The target is Cyclin-G1.

Target sequence: MTARLRDFAVKDLLSLTQFFGFNTETFSLAVNLLDRVLSKMKVQPRHLGCVGLSCFYLAVKSVEEERTVPLASDLIRISQYRFTVSDLMRMVKIVLDKVCWKVKATTAFQFLQLIIHSFKRTYHLKGGIALILKD

Starting nanobody, numbered sequentially along the chain: QVQLVESGGGLVQAGGSLRLSCAASGFTVSTAFMHWYRQAPGKEREWVAAILGIGGTTHYADSVKGRFTISRDNAKNTVYLQMNSLKPEDTAVYYCNVLVPRGRSSIEDYWGQGTQVTVSS

Structure prediction before any mutation:
Amino acid sequence: MTARLRDFAVKDLLSLTQFFGFNTETFSLAVNLLDRVLSKMKVQPRHLGCVGLSCFYLAVKSVEEERTVPLASDLIRISQYRFTVSDLMRMVKIVLDKVCWKVKATTAFQFLQLIIHSFKRTYHLKGGIALILKD
Amino acid sequence: QVQLVESGGGLVQAGGSLRLSCAASGFTVSTAFMHWYRQAPGKEREWVAAILGIGGTTHYADSVKGRFTISRDNAKNTVYLQMNSLKPEDTAVYYCNVLVPRGRSSIEDYWGQGTQVTVSS
């Protein structure tokens, strides 16, 4: 059940990344943040959209140029979720707490380089999910 | 150029069904963020359903959940709204919408001309 819901959330992250033309690194970081949060707390299915979007927002702010960061209201509007900007910002704080405020893409980039040489790329999320969950 | 052309509206009795079509050009529906909205006389336009991005994730307004189904045919570049168990409250002009990026940080709407759906009691 949780794995299927996660796969839908990851497809949404990919769609948003492609919609805005953001770097693949942004997508990889968003998925990494999502998986770290899901490993540390139980997320009700109805809140998974907000969690996913919070991870995306953080990844964009960490990787992309400041002037290209979308408005939170636009992200909610494109995703058609029923939560508010205030709800999103509260979830962003929760995500930050769960990842101990260590969002920086440098670690994700180094992890990606190691995975390229050793495992399948996390863009399809099979190898990356298994590595994160088992190791 | 982005264009959206709705069709399939009409008059139907309560409890009946209609299928609306939105033929798209200027972009590919298979990866797009697309919606149906409706506007009843004297009311503000309200969101009805969405089909979003690569995974085709669907969302519905509470008022239509379980009765309406949004879908797409990528080969025909068309989005559909299957409307079942229609009620007089569903009477409205139905609009197709697509969200398109405007630069890297904002979004822009494109709208069709609309198709009238009238549900008689």
């Amino acid at each position: 059940m949780t794995a299927r819901l996660r796969d839908f959330a990851v497809k949404d992250l990919l769609s948003l990344t492609q919609f805005f033309g953001f770097n693949t690194e942004t997508f990889s970081l968003a998925v990494n943040l999502l998986d770290r949060v899901l490993s540390k707390m139980k997320v009700q299915p109805r809140h998974l959209g907000c969690v996913g979007l919070s991870c995306f927002y953080l990844a964009v702010k960490s990787v992309e140029e400041e002037r290209t960061v979308p408005l939170a209201s636009d992200l909610i509007r494109i995703s058609q979720y029923r939560f508010t900007v205030s709800d999103l910002m509260r979830m962003v704080k929760i995500v930050l707490d769960k990842v101990c405020w260590k969002v920086k893409a440098t670690t994700a980039f180094q992890f990606l380089q190691l995975i390229i040489h050793s495992f399948k790329r996390t863009y399809h999320l099979k190898g990356g999910i298994a590595l994160i969950l088992k190791d | 150029q982005v264009q959206l052309v709705e069709s399939g509206g009409g008059l139907v009795q309560a409890g009946g069904s209609l299928r609306l079509s939105c033929a798209a050009s200027g972009f590919t529906v298979s990866t797009a963020f697309m919606h149906w909205y409706r506007q009843a006389p004297g009311k503000e336009r309200e969101w009805v359903a969405a089909i979003l991005g690569i995974g085709g994730t669907t969302h519905y307004a509470d008022s239509v959940k379980g009765r309406f189904t949004i879908s797409r045919d990528n080969a025909k570049n068309t989005v559909y709204l299957q409307m079942n168990s229609l009620k007089p409250e569903d009477t409205a002009v139905y609009y197709c919408n697509v969200l398109v990026p405007r630069g890297r940080s904002s979004i822009e709407d494109y709208w069709g001309q609309g198709t009238q759906v009238t549900v008689s009691s």

All structures and effects described here are computed, and none comes from a binding measurement.

## Mutant 1

T57N+V100L greatly improves predicted binding over the starting nanobody. In CDR2, T57 offers only a hydrogen bond to target D12; N57 keeps it, adds one to the backbone of target F8, and lies against F8, K11 and D12. CDR3 position 100 only grazes target F19 before and after, so the asparagine amide is the likelier cause, though it is not tested alone. This mutant becomes the running best.

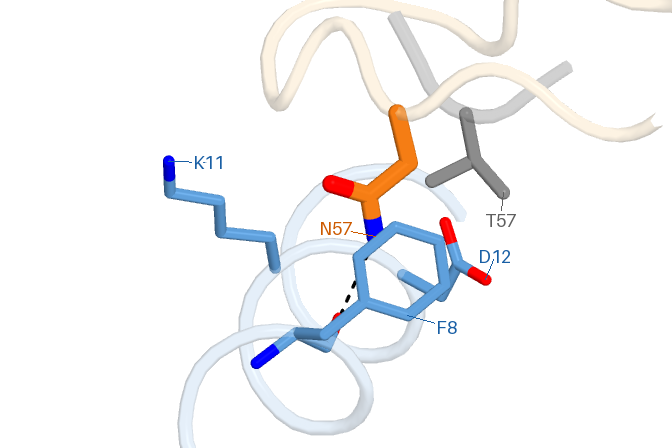
T57N beside target F8, K11 and D12, with the old side chain gray, the new one orange and target residues blue. Each close-up shows one of several predicted models, with close polar atoms joined by dashes; the text counts only contacts that most of the models share.

## Mutant 2

G53Q+N57A+S105Y+S106G underperforms the running best by a wide margin in silico. No reliable pose emerges, so the new contacts are unknown. Alanine cannot make the side-chain hydrogen bonds of binder N57, and tyrosine adds bulk where CDR3 S105 meets target T68; either could contribute.

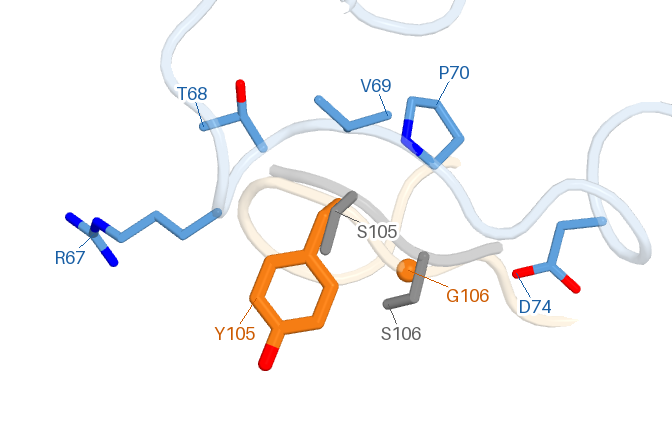
S105Y+S106G near target R67, T68, P70 and D74.

## Mutant 3

With H59I+I107E, computed binding drops sharply, and the binder cannot be placed with confidence. In the running best, CDR2 H59 hydrogen-bonds to target D12, which isoleucine's side chain cannot do. CDR3 I107 rests against target F19, F20, D74 and R77, where glutamate would probably suit neither the aromatic rings nor the aspartate.

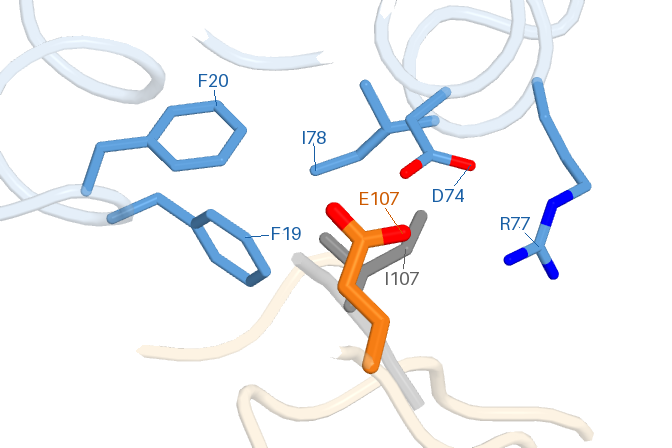
I107E laid onto the earlier pose, with target F19, F20, D74 and R77.

## Mutant 4

L52W+S105G is predicted to stabilize the complex. CDR2 position 52 keeps its backbone hydrogen bond to target S15, while the broad indole adds contacts with target D12, I78 and S79. G105 gives up the serine's contact with target T68 and only skims that region. Fuller surface coverage by tryptophan plausibly helps, as may a more flexible CDR3. Both changes enter the running best.

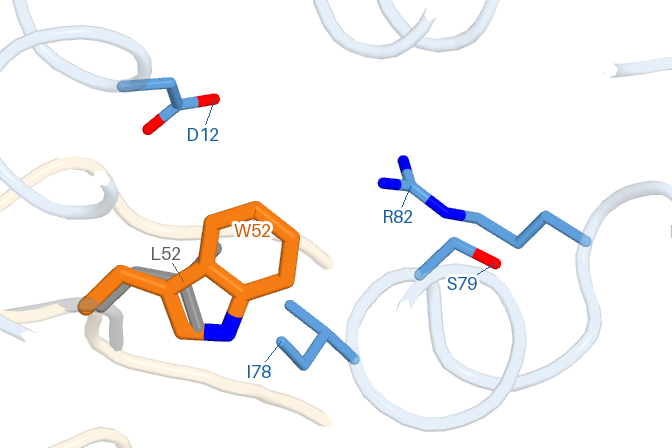
L52W with target D12, I78 and S79.

## Mutant 5

Predicted binding is reduced by W52Y+I107W. Binder Y52 hydrogen-bonds to the backbone of target I78 and S79 but loses the tryptophan's contact with D12, while binder W107 no longer reaches target F20. The new hydrogen bonds apparently do not offset the poorer fit.

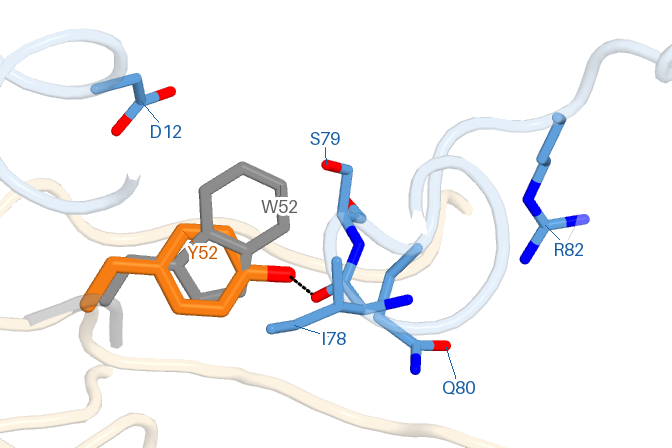
W52Y with target D12, I78, S79 and Q80.

## Mutant 6

G53Y+N57G+L99M+L100M is predicted to impair binding severely. Binder Y53 gains contacts with target S15 and Q18, CDR3 M99 reaches target R77 as well as I78, and M100 stays peripheral. G57, however, loses the hydrogen bonds to target F8 and D12, the most evident cost among these changes.

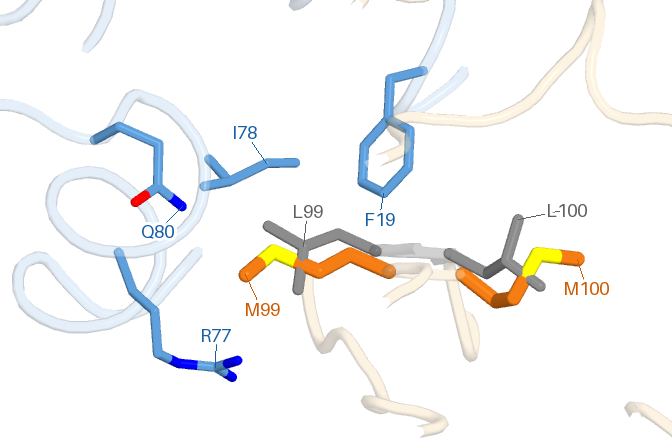
L99M+L100M near target F19, R77 and I78.

## Mutant 7

For R104N+I107E, computed binding goes far down and no dependable pose is found. Removing CDR3 R104 should relieve repulsion from target R67, but glutamate again replaces binder I107 beside target F19 and F20. Both mutants carrying E107 fare alike, which suggests that charge is unwelcome there without isolating it.

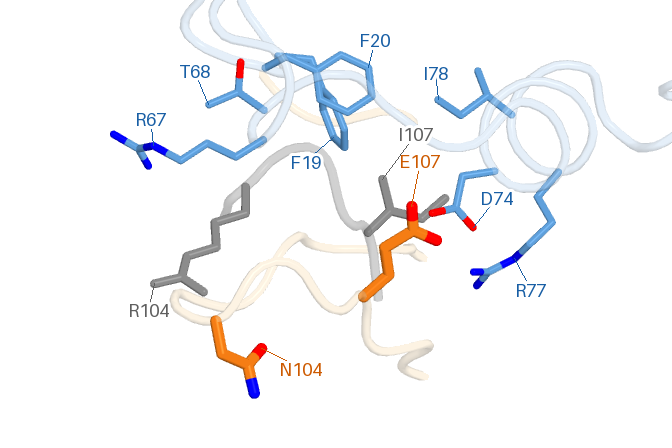
R104N+I107E laid onto the earlier pose, with target F19, F20, R67 and D74.

## Mutant 8

F33I+H59N is predicted to destabilize the complex strongly. The ring of CDR1 F33 spans target S15, L16, F19 and I78, whereas the smaller isoleucine reaches only the latter two. Binder N59 exchanges the histidine's contacts with target F8 and D12 for a hydrogen bond to the Q80 backbone. Both changes loosen the hold on the target's N-terminal helical segment, which may explain the loss.

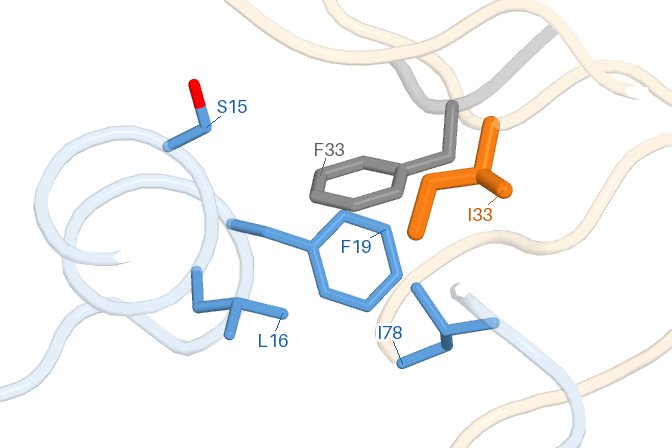
F33I with target S15, L16, F19 and I78.

## Mutant 9

G53S+N57Q underperforms in silico. Binder S53 adds a hydrogen bond to target S15. Q57 still bonds to the backbone of target F8 but loses D12, suggesting that its extra methylene leaves the amide poorly placed to serve both.

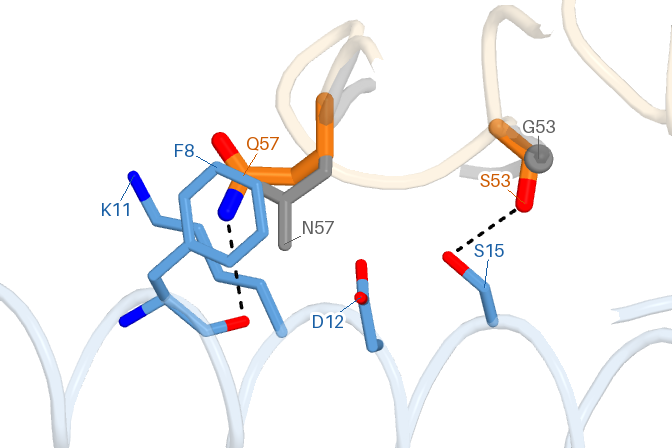
G53S+N57Q with target F8, K11, D12 and S15.

## Mutant 10

T31W+G105R lowers computed binding. CDR1 position 31 touches target Q18 with either side chain, while binder R105 gains contacts with target R67 and T68, including a hydrogen bond to the R67 backbone. These contacts do not explain the decline, although positive charge near R67 or lost loop flexibility might.

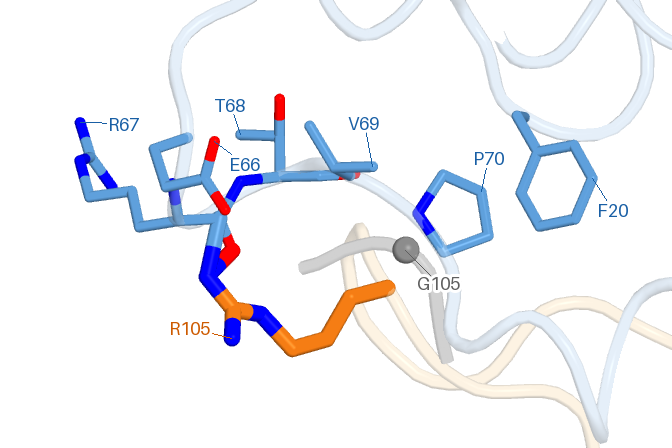
G105R near target R67, T68 and P70.

## Mutant 11

Predicted binding is greatly reduced with P101M+G105V. CDR3 M101 keeps the proline's contact with target F19 and adds F20, while V105 only brushes target R67. Elsewhere, framework Y37 loses a hydrogen bond to target Q80. Proline and glycine both have unusual backbone preferences, so replacing them may disturb the loop's shape.

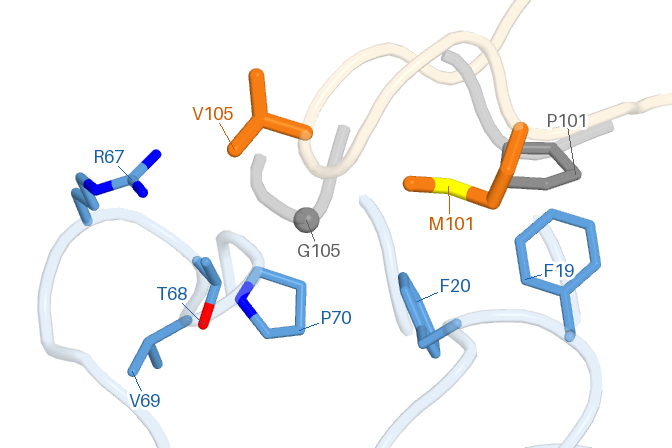
P101M+G105V with target F19, F20, R67 and T68.

## Mutant 12

A50N+G53I+T58V+L99I outperforms the running best in silico. In CDR2, N50 hydrogen-bonds to the backbone of target S79, where alanine had no steady contact. I53 adds a backbone hydrogen bond to target S15 and lies against S15 and F19, which glycine left largely uncovered. Binder I99 reaches target R77 as well as I78, and V58 remains marginal. Binder H35 also switches its hydrogen bond from target Q80 to the I78 backbone. The gain may be shared among these contacts, and all four changes are carried forward.

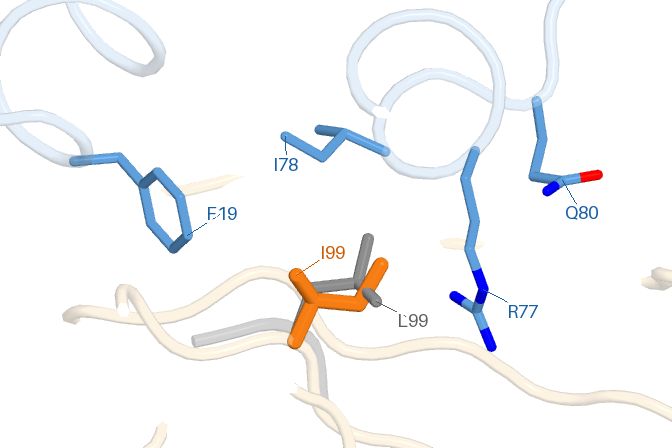
L99I with target F19, R77 and I78.

## Mutant 13

F33P+I54V+G55R+V58L sends computed binding steeply down. Binder P33 loses target S15 and L16, and CDR2 V54 loses target L14, S15 and Q18. R55 brings positive charge close to target K11, and L58 makes no lasting contact. Reduced helix coverage and repulsion are both plausible causes.

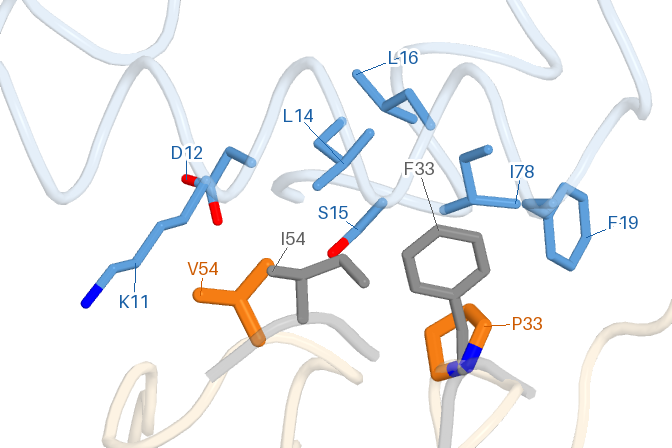
F33P+I54V with target K11, L14, S15, L16 and F19.

## Mutant 14

H35Q+N57F+V58E+R104Q is predicted to impair binding greatly, and the pose shifts. Binder Q35 loses the hydrogen bond to the target I78 backbone, F57 loses those to target F8 and D12, and E58 and Q104 make little or no contact. Binder F33 leaves target S15, L16 and F19, suggesting that the lost polar contacts help position the interface.

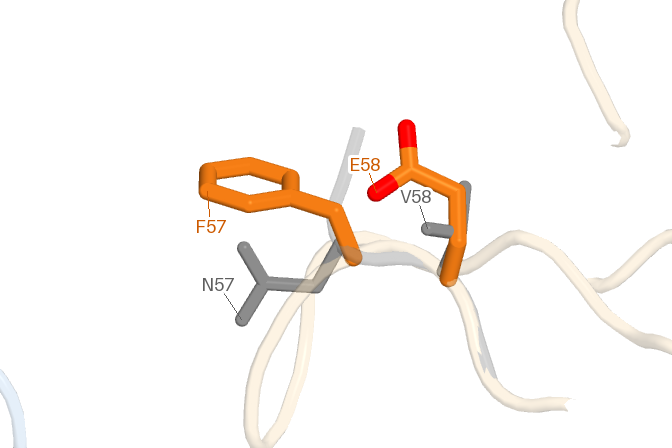
N57F+V58E with the old binder laid onto the new pose, and no target residue close enough to draw.

## Mutant 15

N50P+I53L is predicted to destabilize the complex substantially. Neither new residue engages the target steadily, so the hydrogen bond to target S79 and position 53's contacts with target S15 and F19 disappear. Binder W52 also loses target D12, S15 and L16. Proline or the differently branched leucine may distort CDR2.

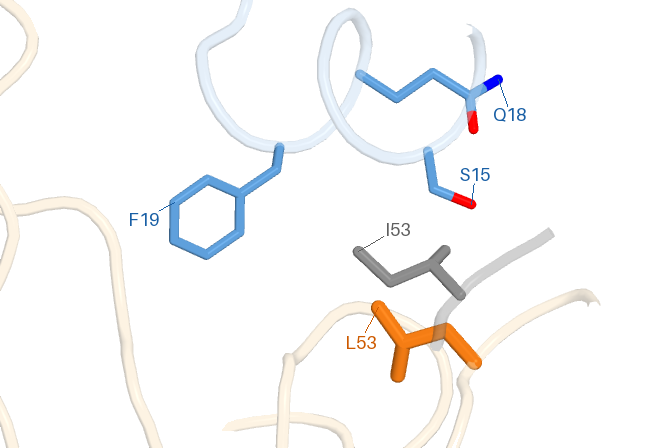
I53L with target S15, Q18 and F19.

## What the predictions favor

The overall best is mutant 12, which carries A50N+L52W+G53I+T57N+T58V+L99I+V100L+S105G and far outperforms the starting nanobody in silico.

Final sequence: QVQLVESGGGLVQAGGSLRLSCAASGFTVSTAFMHWYRQAPGKEREWVANIWIIGGNVHYADSVKGRFTISRDNAKNTVYLQMNSLKPEDTAVYYCNVILPRGRGSIEDYWGQGTQVTVSS

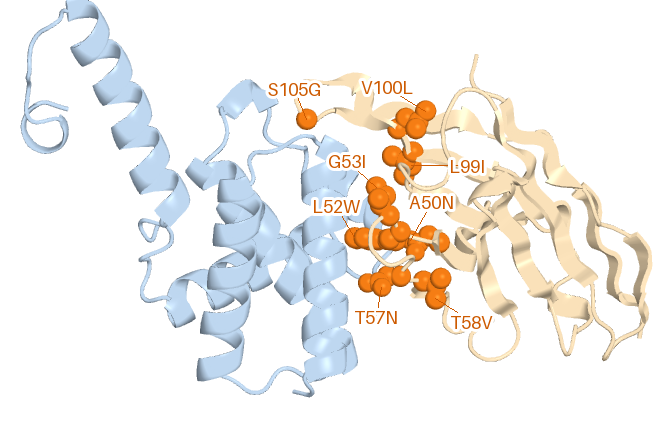
The final complex, with the target pale blue, the binder pale orange and side chains that differ from the start as orange spheres.

The predictions favor broad hydrophobic coverage of the target surface around S15, L16, F19, F20 and I78. The binder supplies it with aromatic rings at F33 and W52, isoleucines at 53, 54, 99 and 107, and proline at 101. Polar groups surround this core: binder N57 and H59 hydrogen-bond to target D12, with N57 also reaching the F8 backbone; H35, N50 and Y37 engage target I78, S79 and Q80, respectively; and D109 forms a salt bridge with target R77. Glycine is favored at binder position 105.

Changes to avoid include smaller side chains at binder positions 33 and 54, replacing N57, glutamate at 107, proline at 50, bulk at 105, and added positive charge near target K11 or R67. Because every mutant combines changes, these preferences for individual positions remain inferences.